# Designing a minibinder against an IS200-like transposase domain

The target is a transposase IS200-like domain-containing protein from Bacteroidota.

Target sequence: MQLTQYYAQFFTATILEWKPLLKEDKYKDIIIESLRFLVKEKRVVVYAFVIMSNHIHLLWQIQAGHTKENVQRDFLKFTGQMIKYDLQKNNTALLDSFLVKAKDRQYQFWERNALSIDLFTEAVLMQKIKYIHQNPVKAGLCNLAETYKYSSAKFYETGKDDFGFTEHVQG

Starting binder, 81 residues: RKISRYELWLVMDALVVLAKQGKISRAQAFEQIQYVASQLGIEFTEEDLEDLLDDDDDDDDFDDDEREEGLDVLEEALRER

The site is mostly helical. The target's Phe37, Phe78, Met82 and Tyr85 offer nonpolar surface, bordered by charged residues such as Glu33, Glu41, Arg43, Asp74, Lys84, Lys89 and Arg105. All structures and outcomes here are computed, with effects on binding inferred from models of the complex rather than measured. Each variant carries replacements in the binder and is compared with the current lead, the best design so far.

## Helix 4 and the target's Arg43

The first variant is D65E+E66N. Binder Asp65 has no steady contact, and Glu66 forms a salt bridge with target Arg43. The pair is expected to enhance affinity and becomes the current lead. Asn66 hydrogen-bonds to target Arg43 and Asp74, while Glu65 sits near the like-charged target Glu41. A neutral amide may suit a spot between opposite charges, though the two replacements are not separated here.

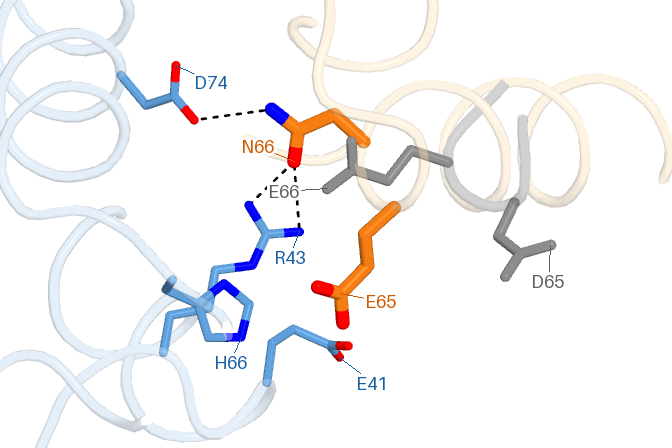
D65E+E66N near target Glu41, Arg43, His66 and Asp74, with old side chains in gray, new ones in orange and target residues in blue. Here and below, any dashes link polar atoms that lie close in one sampled model; a bond that most other predictions lack is treated as absent in the text.

## Around the target's Tyr85 and Arg105

M12E replaces a helix 1 methionine that rests against target Tyr85. A large reduction in affinity is expected, and the model finds no reliable binding arrangement. Putting a carboxylate against the ring probably sacrifices nonpolar contact and buries a charge.

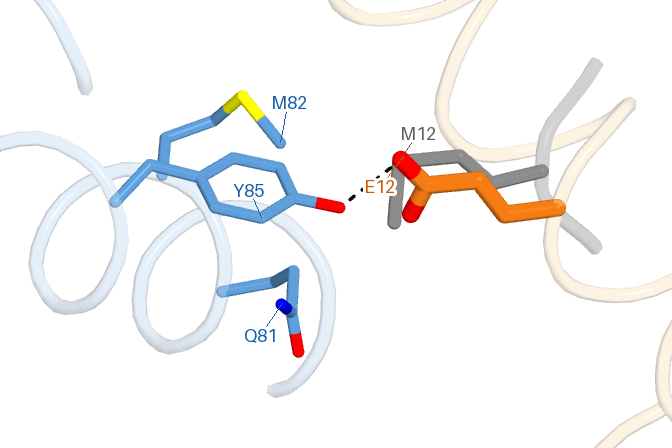
M12E beside target Gln81, Met82 and Tyr85.

In helix 3, L52I changes a leucine that only grazes target Gln81 and Tyr85. This is expected to reduce affinity. Ile52 holds no steady contact, and binder Trp9 loses its packing against target Gln81. Leucine's shape may help seat its neighbours.

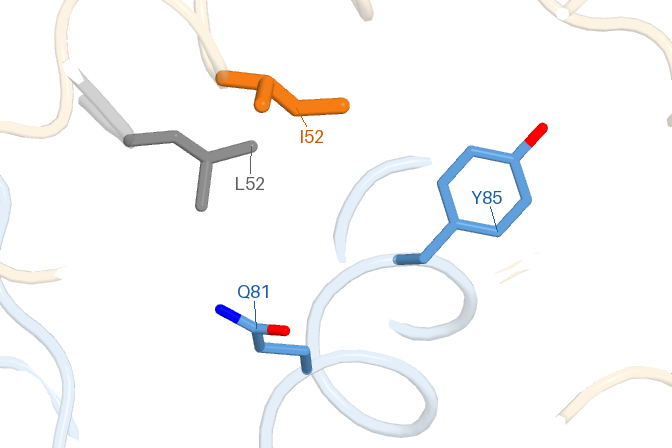
L52I near target Gln81 and Tyr85.

E47D+N66E alters binder Glu47, which lies against target Arg105 in a salt bridge, and Asn66, the partner of target Arg43 and Asp74. Affinity is expected to fall. Asp47 still touches Arg105 but loses the bridge, plausibly for lack of reach. Glu66 pairs with Arg43 but gives up the bond to Asp74.

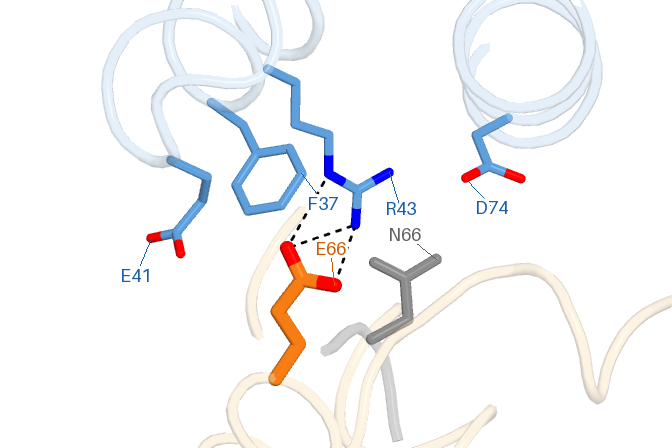
N66E among target Phe37, Glu41, Arg43 and Asp74.

Next comes R5Q+D51Y. Binder Arg5 lies across target Ile30, Glu33, Phe78 and Met82 and pairs with the Glu33 charge, while Asp51 bridges target Lys84 and Arg105. The variant is expected to reduce affinity sharply, and its placement becomes uncertain. Both replacements remove salt bridges, and either could be responsible.

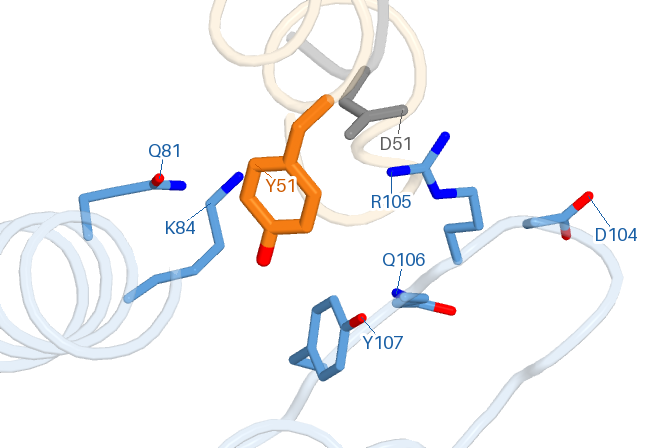
D51Y near target Gln81, Lys84, Asp104 and Arg105.

F44Y+D48Q changes two binder residues that lean on target Tyr85. Here too the expected loss of affinity is large, with no dependable model of the complex. An added hydroxyl or a longer, uncharged side chain may disturb the fit around that ring.

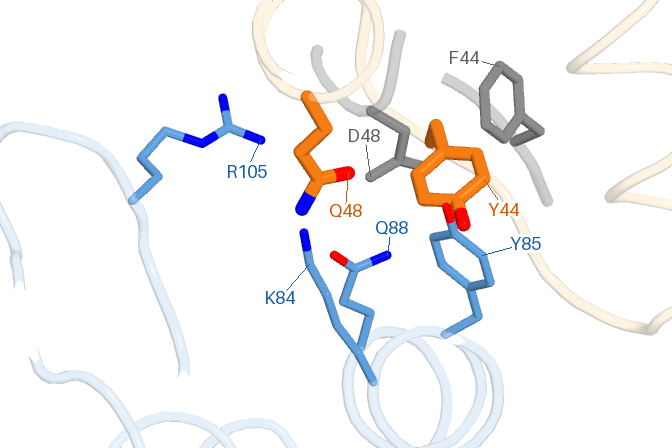
F44Y+D48Q, laid onto the earlier design's pose, with target Lys84, Tyr85, Gln88 and Arg105.

L52F+D57E returns to the lightly engaged binder Leu52 and adds a change at loop residue Asp57, which has no steady partner. Lower affinity is expected. Phe52 reaches target Gln81, Glu57 stays unengaged, and binder Trp9 again loses its packing on Gln81. The new contact may simply come at the cost of an old one.

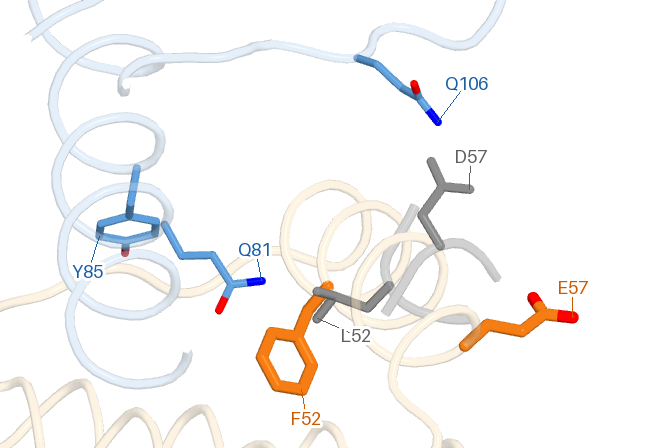
L52F+D57E with target Gln81, Tyr85 and Gln106.

## Helix 1 and the flanking contacts

In Y6D+E47K, binder Tyr6 starts out against target Ser34, Phe37 and Phe78, and Glu47 is paired with target Arg105. The pair is expected to reduce affinity greatly and yields no trustworthy pose. Likely causes are the removal of a ring from an aromatic patch and the placement of a positive charge beside arginine.

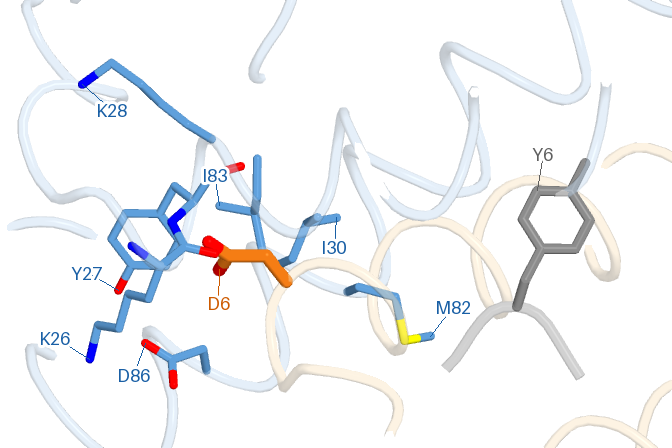
Y6D, laid onto the earlier design's pose, with target Lys26, Tyr27, Ile30, Met82 and Asp86.

R5T+E47Q removes the binder charges that pair with target Glu33 and Arg105, along with the long Arg5 chain covering target Phe78 and Met82. A steep drop in affinity is expected, and the binder cannot be placed reliably. Threonine may cover the nonpolar patch poorly, and glutamine cannot form a salt bridge.

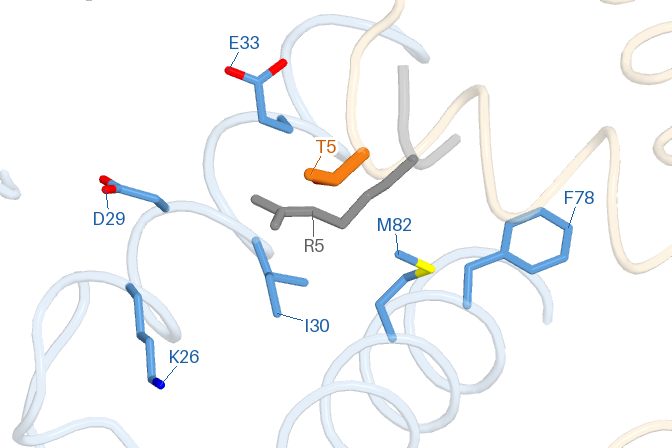
R5T near target Ile30, Glu33, Phe78 and Met82.

F44L+E65D alters binder Phe44, which contacts target Tyr85, and Glu65, which lies near target Glu41. This variant is expected to reduce affinity. Leu44 keeps the Tyr85 contact, Asp65 just brushes target Gly65, and binder Trp9 loses its packing on target Gln81. Leucine may be a poorer partner for the ring, but the contacts do not settle the cause.

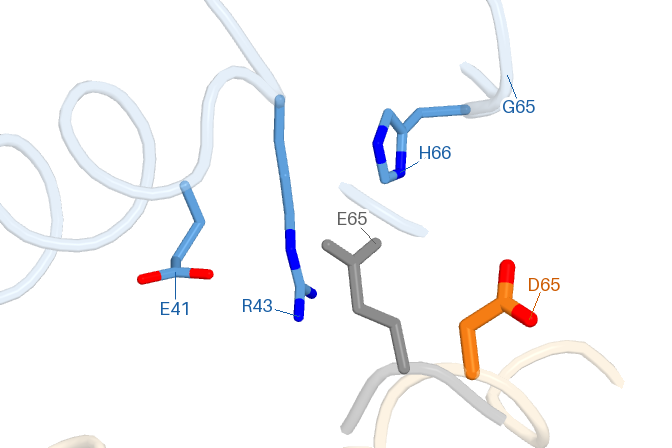
E65D near target Glu41, Arg43, Gly65 and His66.

R5L+L40F replaces binder Arg5, with its Glu33 salt bridge and nonpolar contacts on the target, and helix 2 residue Leu40, which has no steady contact. Enhanced affinity is expected, making this the current lead. Leu5 sits on target Phe78 and Met82, Phe40 stays unengaged, and binder Glu43 gains a salt bridge to target Lys89. The Glu33 bridge is therefore dispensable in this combination. Leucine plausibly suits the nonpolar patch, although Phe40 could contribute indirectly.

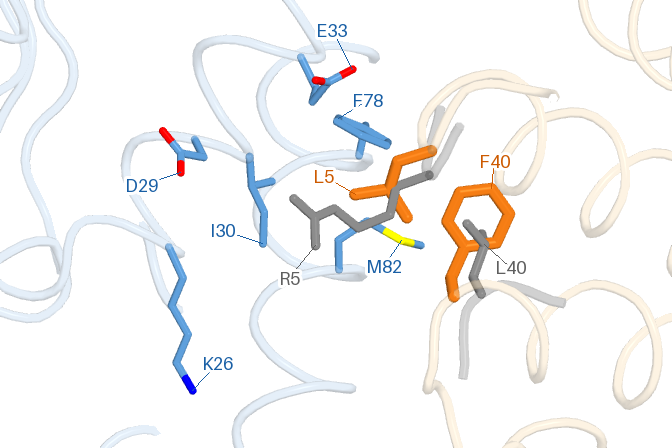
R5L+L40F with target Ile30, Glu33, Phe78 and Met82.

L5F+E69K enlarges binder Leu5, on target Phe78 and Met82, and reverses the charge of Glu69, which bridges target Arg43 close to Glu41. Affinity is expected to drop greatly, with no credible arrangement emerging. The ring may crowd the patch, or lysine may be repelled by Arg43.

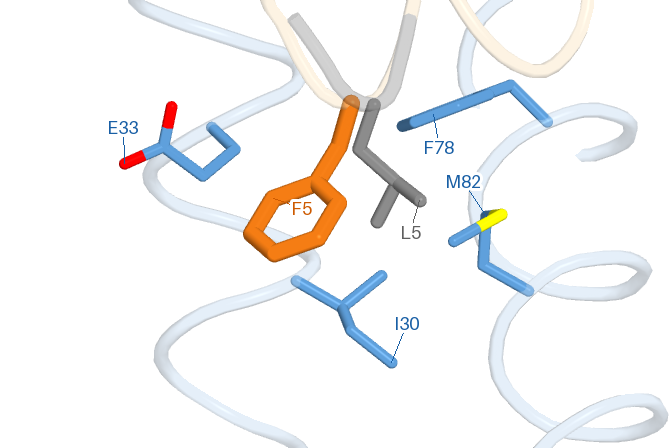
L5F among target Ile30, Glu33, Phe78 and Met82.

L5V+L52K shortens the same Leu5 and puts a charge in place of binder Leu52, at the fringe of target Gln81 and Tyr85. The expected result is reduced affinity. Val5 touches target Glu33, Phe78 and Met82, and Lys52 hydrogen-bonds to target Gln81. Salt bridges appear elsewhere, but the one from binder Glu43 to target Lys89 disappears. The added polar contacts evidently do not compensate, perhaps because leucine fits or supports the helices better.

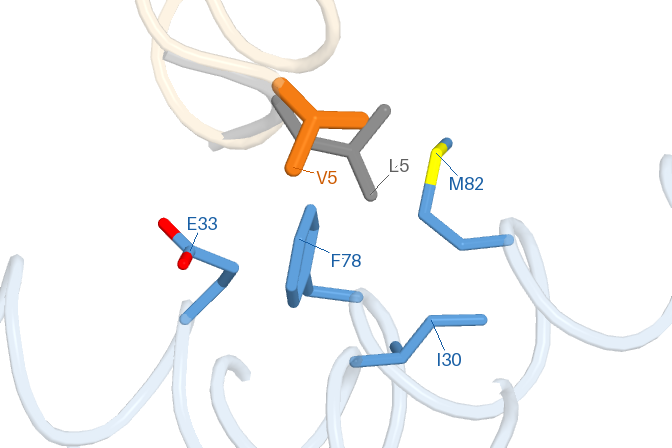
L5V among target Ile30, Glu33, Phe78 and Met82.

L5Y+D48N changes Leu5 again, together with binder Asp48, which touches target Tyr85, hydrogen-bonds to Gln88 and bridges Arg105. These replacements are expected to reduce affinity substantially. Tyr5 keeps target Phe78 but loses Met82. Asn48 retains Tyr85 and Gln88, yet neither it nor binder Glu47 now bridges Arg105. Both the poorer nonpolar coverage and the lost charge pairing may matter.

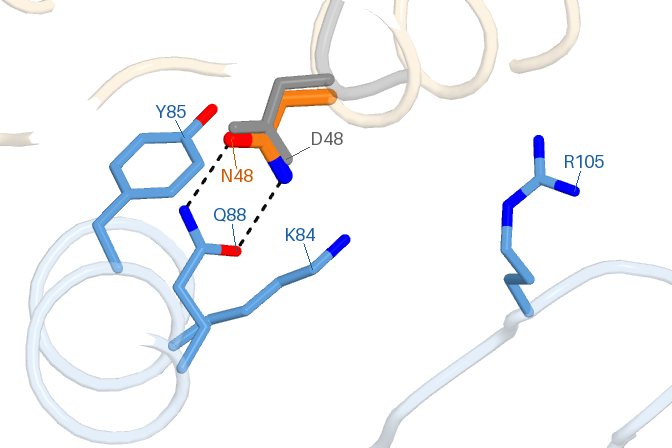
D48N with target Lys84, Tyr85, Gln88 and Arg105.

## The target's Phe37 and Met82, and the binder's acidic loop

E69L removes the helix 4 glutamate that bridges target Arg43 while lying near target Glu41. On its own it is expected to enhance affinity, and it becomes the current lead. Leu69 rests on target Phe37, and binder Glu65 takes over the Arg43 bridge. The gain probably comes from easing repulsion and adding nonpolar contact while Arg43 keeps a partner.

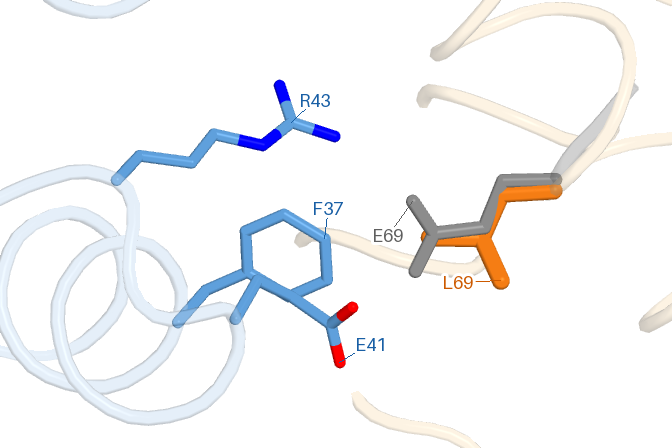
E69L beside target Phe37, Glu41 and Arg43.

L8F+V73A changes binder residues in helices 1 and 4, neither in steady contact with the target. Affinity is expected to rise, and both replacements are carried forward. Phe8 reaches target Met82, Ala73 stays unengaged, and binder Leu69 loses its contact with target Phe37. Aromatic packing against methionine is a plausible benefit, though a contribution from Ala73 cannot be excluded.

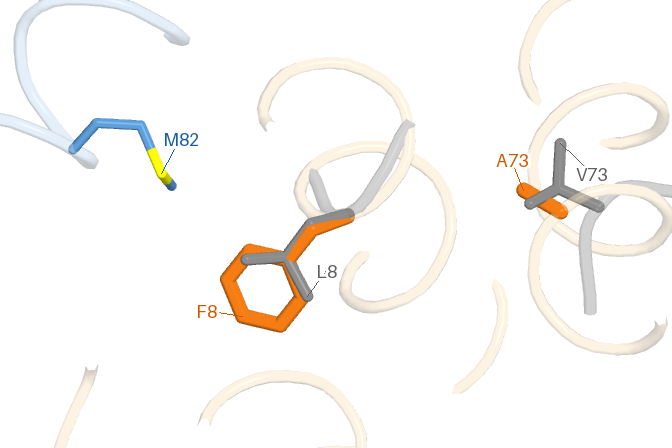
L8F+V73A with target Met82.

D60E lengthens a binder loop residue that has no steady partner. Affinity is expected to stay about the same, so the current lead is retained. Glu60 is also unengaged, as might be expected for a conservative change away from the interface.

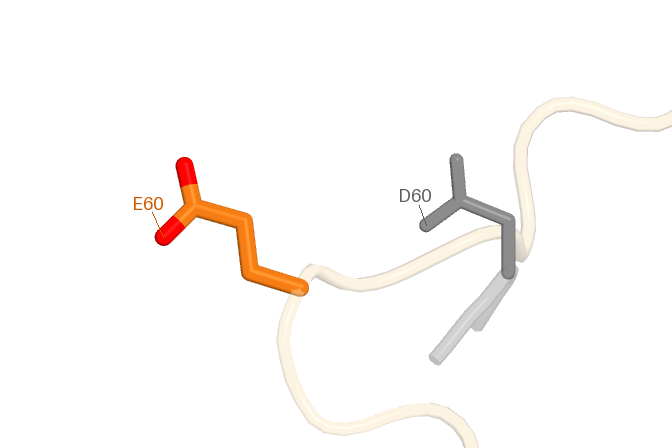
D60E, with the old binder laid onto the new pose and no target residue close enough to be drawn.

## The resulting interface

The best design carries R5L+L8F+L40F+D65E+E66N+E69L+V73A. It is expected to have much higher affinity than the starting binder, and its interface is modelled with confidence.

Final sequence: RKISLYEFWLVMDALVVLAKQGKISRAQAFEQIQYVASQFGIEFTEEDLEDLLDDDDDDDDFDDENRELGLDALEEALRER

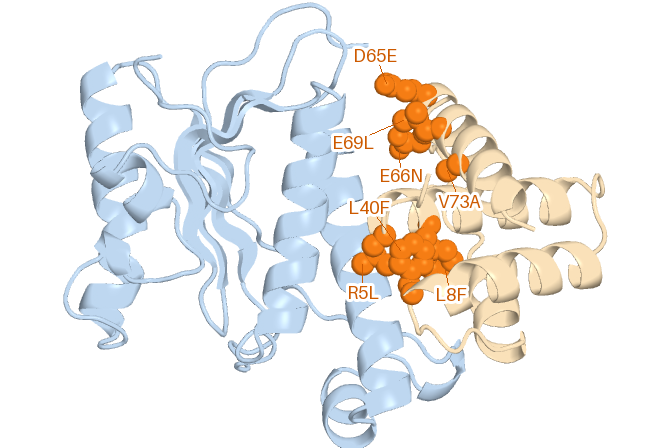
The whole final complex, with the target in pale blue, the binder in pale orange and side chains that differ from the start as orange spheres.

The predictions favor a nonpolar and aromatic face on helix 1. Binder Leu5, Tyr6, Phe8, Trp9 and Leu10 together cover target Phe37, Phe78 and Met82, with Trp9 also reaching Asp74, Lys77 and Gln81. Leucine looks best suited to position 5, although every replacement there came with a second change. Target Tyr85 is best served by the nonpolar binder residues Met12, Ile42 and Phe44, with Leu52 kept nearby.

Around this core, the predictions favor acids facing the target's bases: binder Glu43 at Lys89, Glu47 at Arg105, Asp51 at Lys84 and Arg105, and Glu65 at Arg43. Binder Asp48 adds a hydrogen bond to target Gln88. Neutral residues are preferred at binder position 66, where asparagine links target Arg43 and Asp74, and at 69, where leucine avoids the charge of target Glu41.

The clearest changes to avoid are an acid at binder position 12 and isoleucine at 52. Paired replacements also caution against an acid at 6, aromatic or small polar residues at 5, lysine at 69, and losing the negative charges at 47, 48 and 51.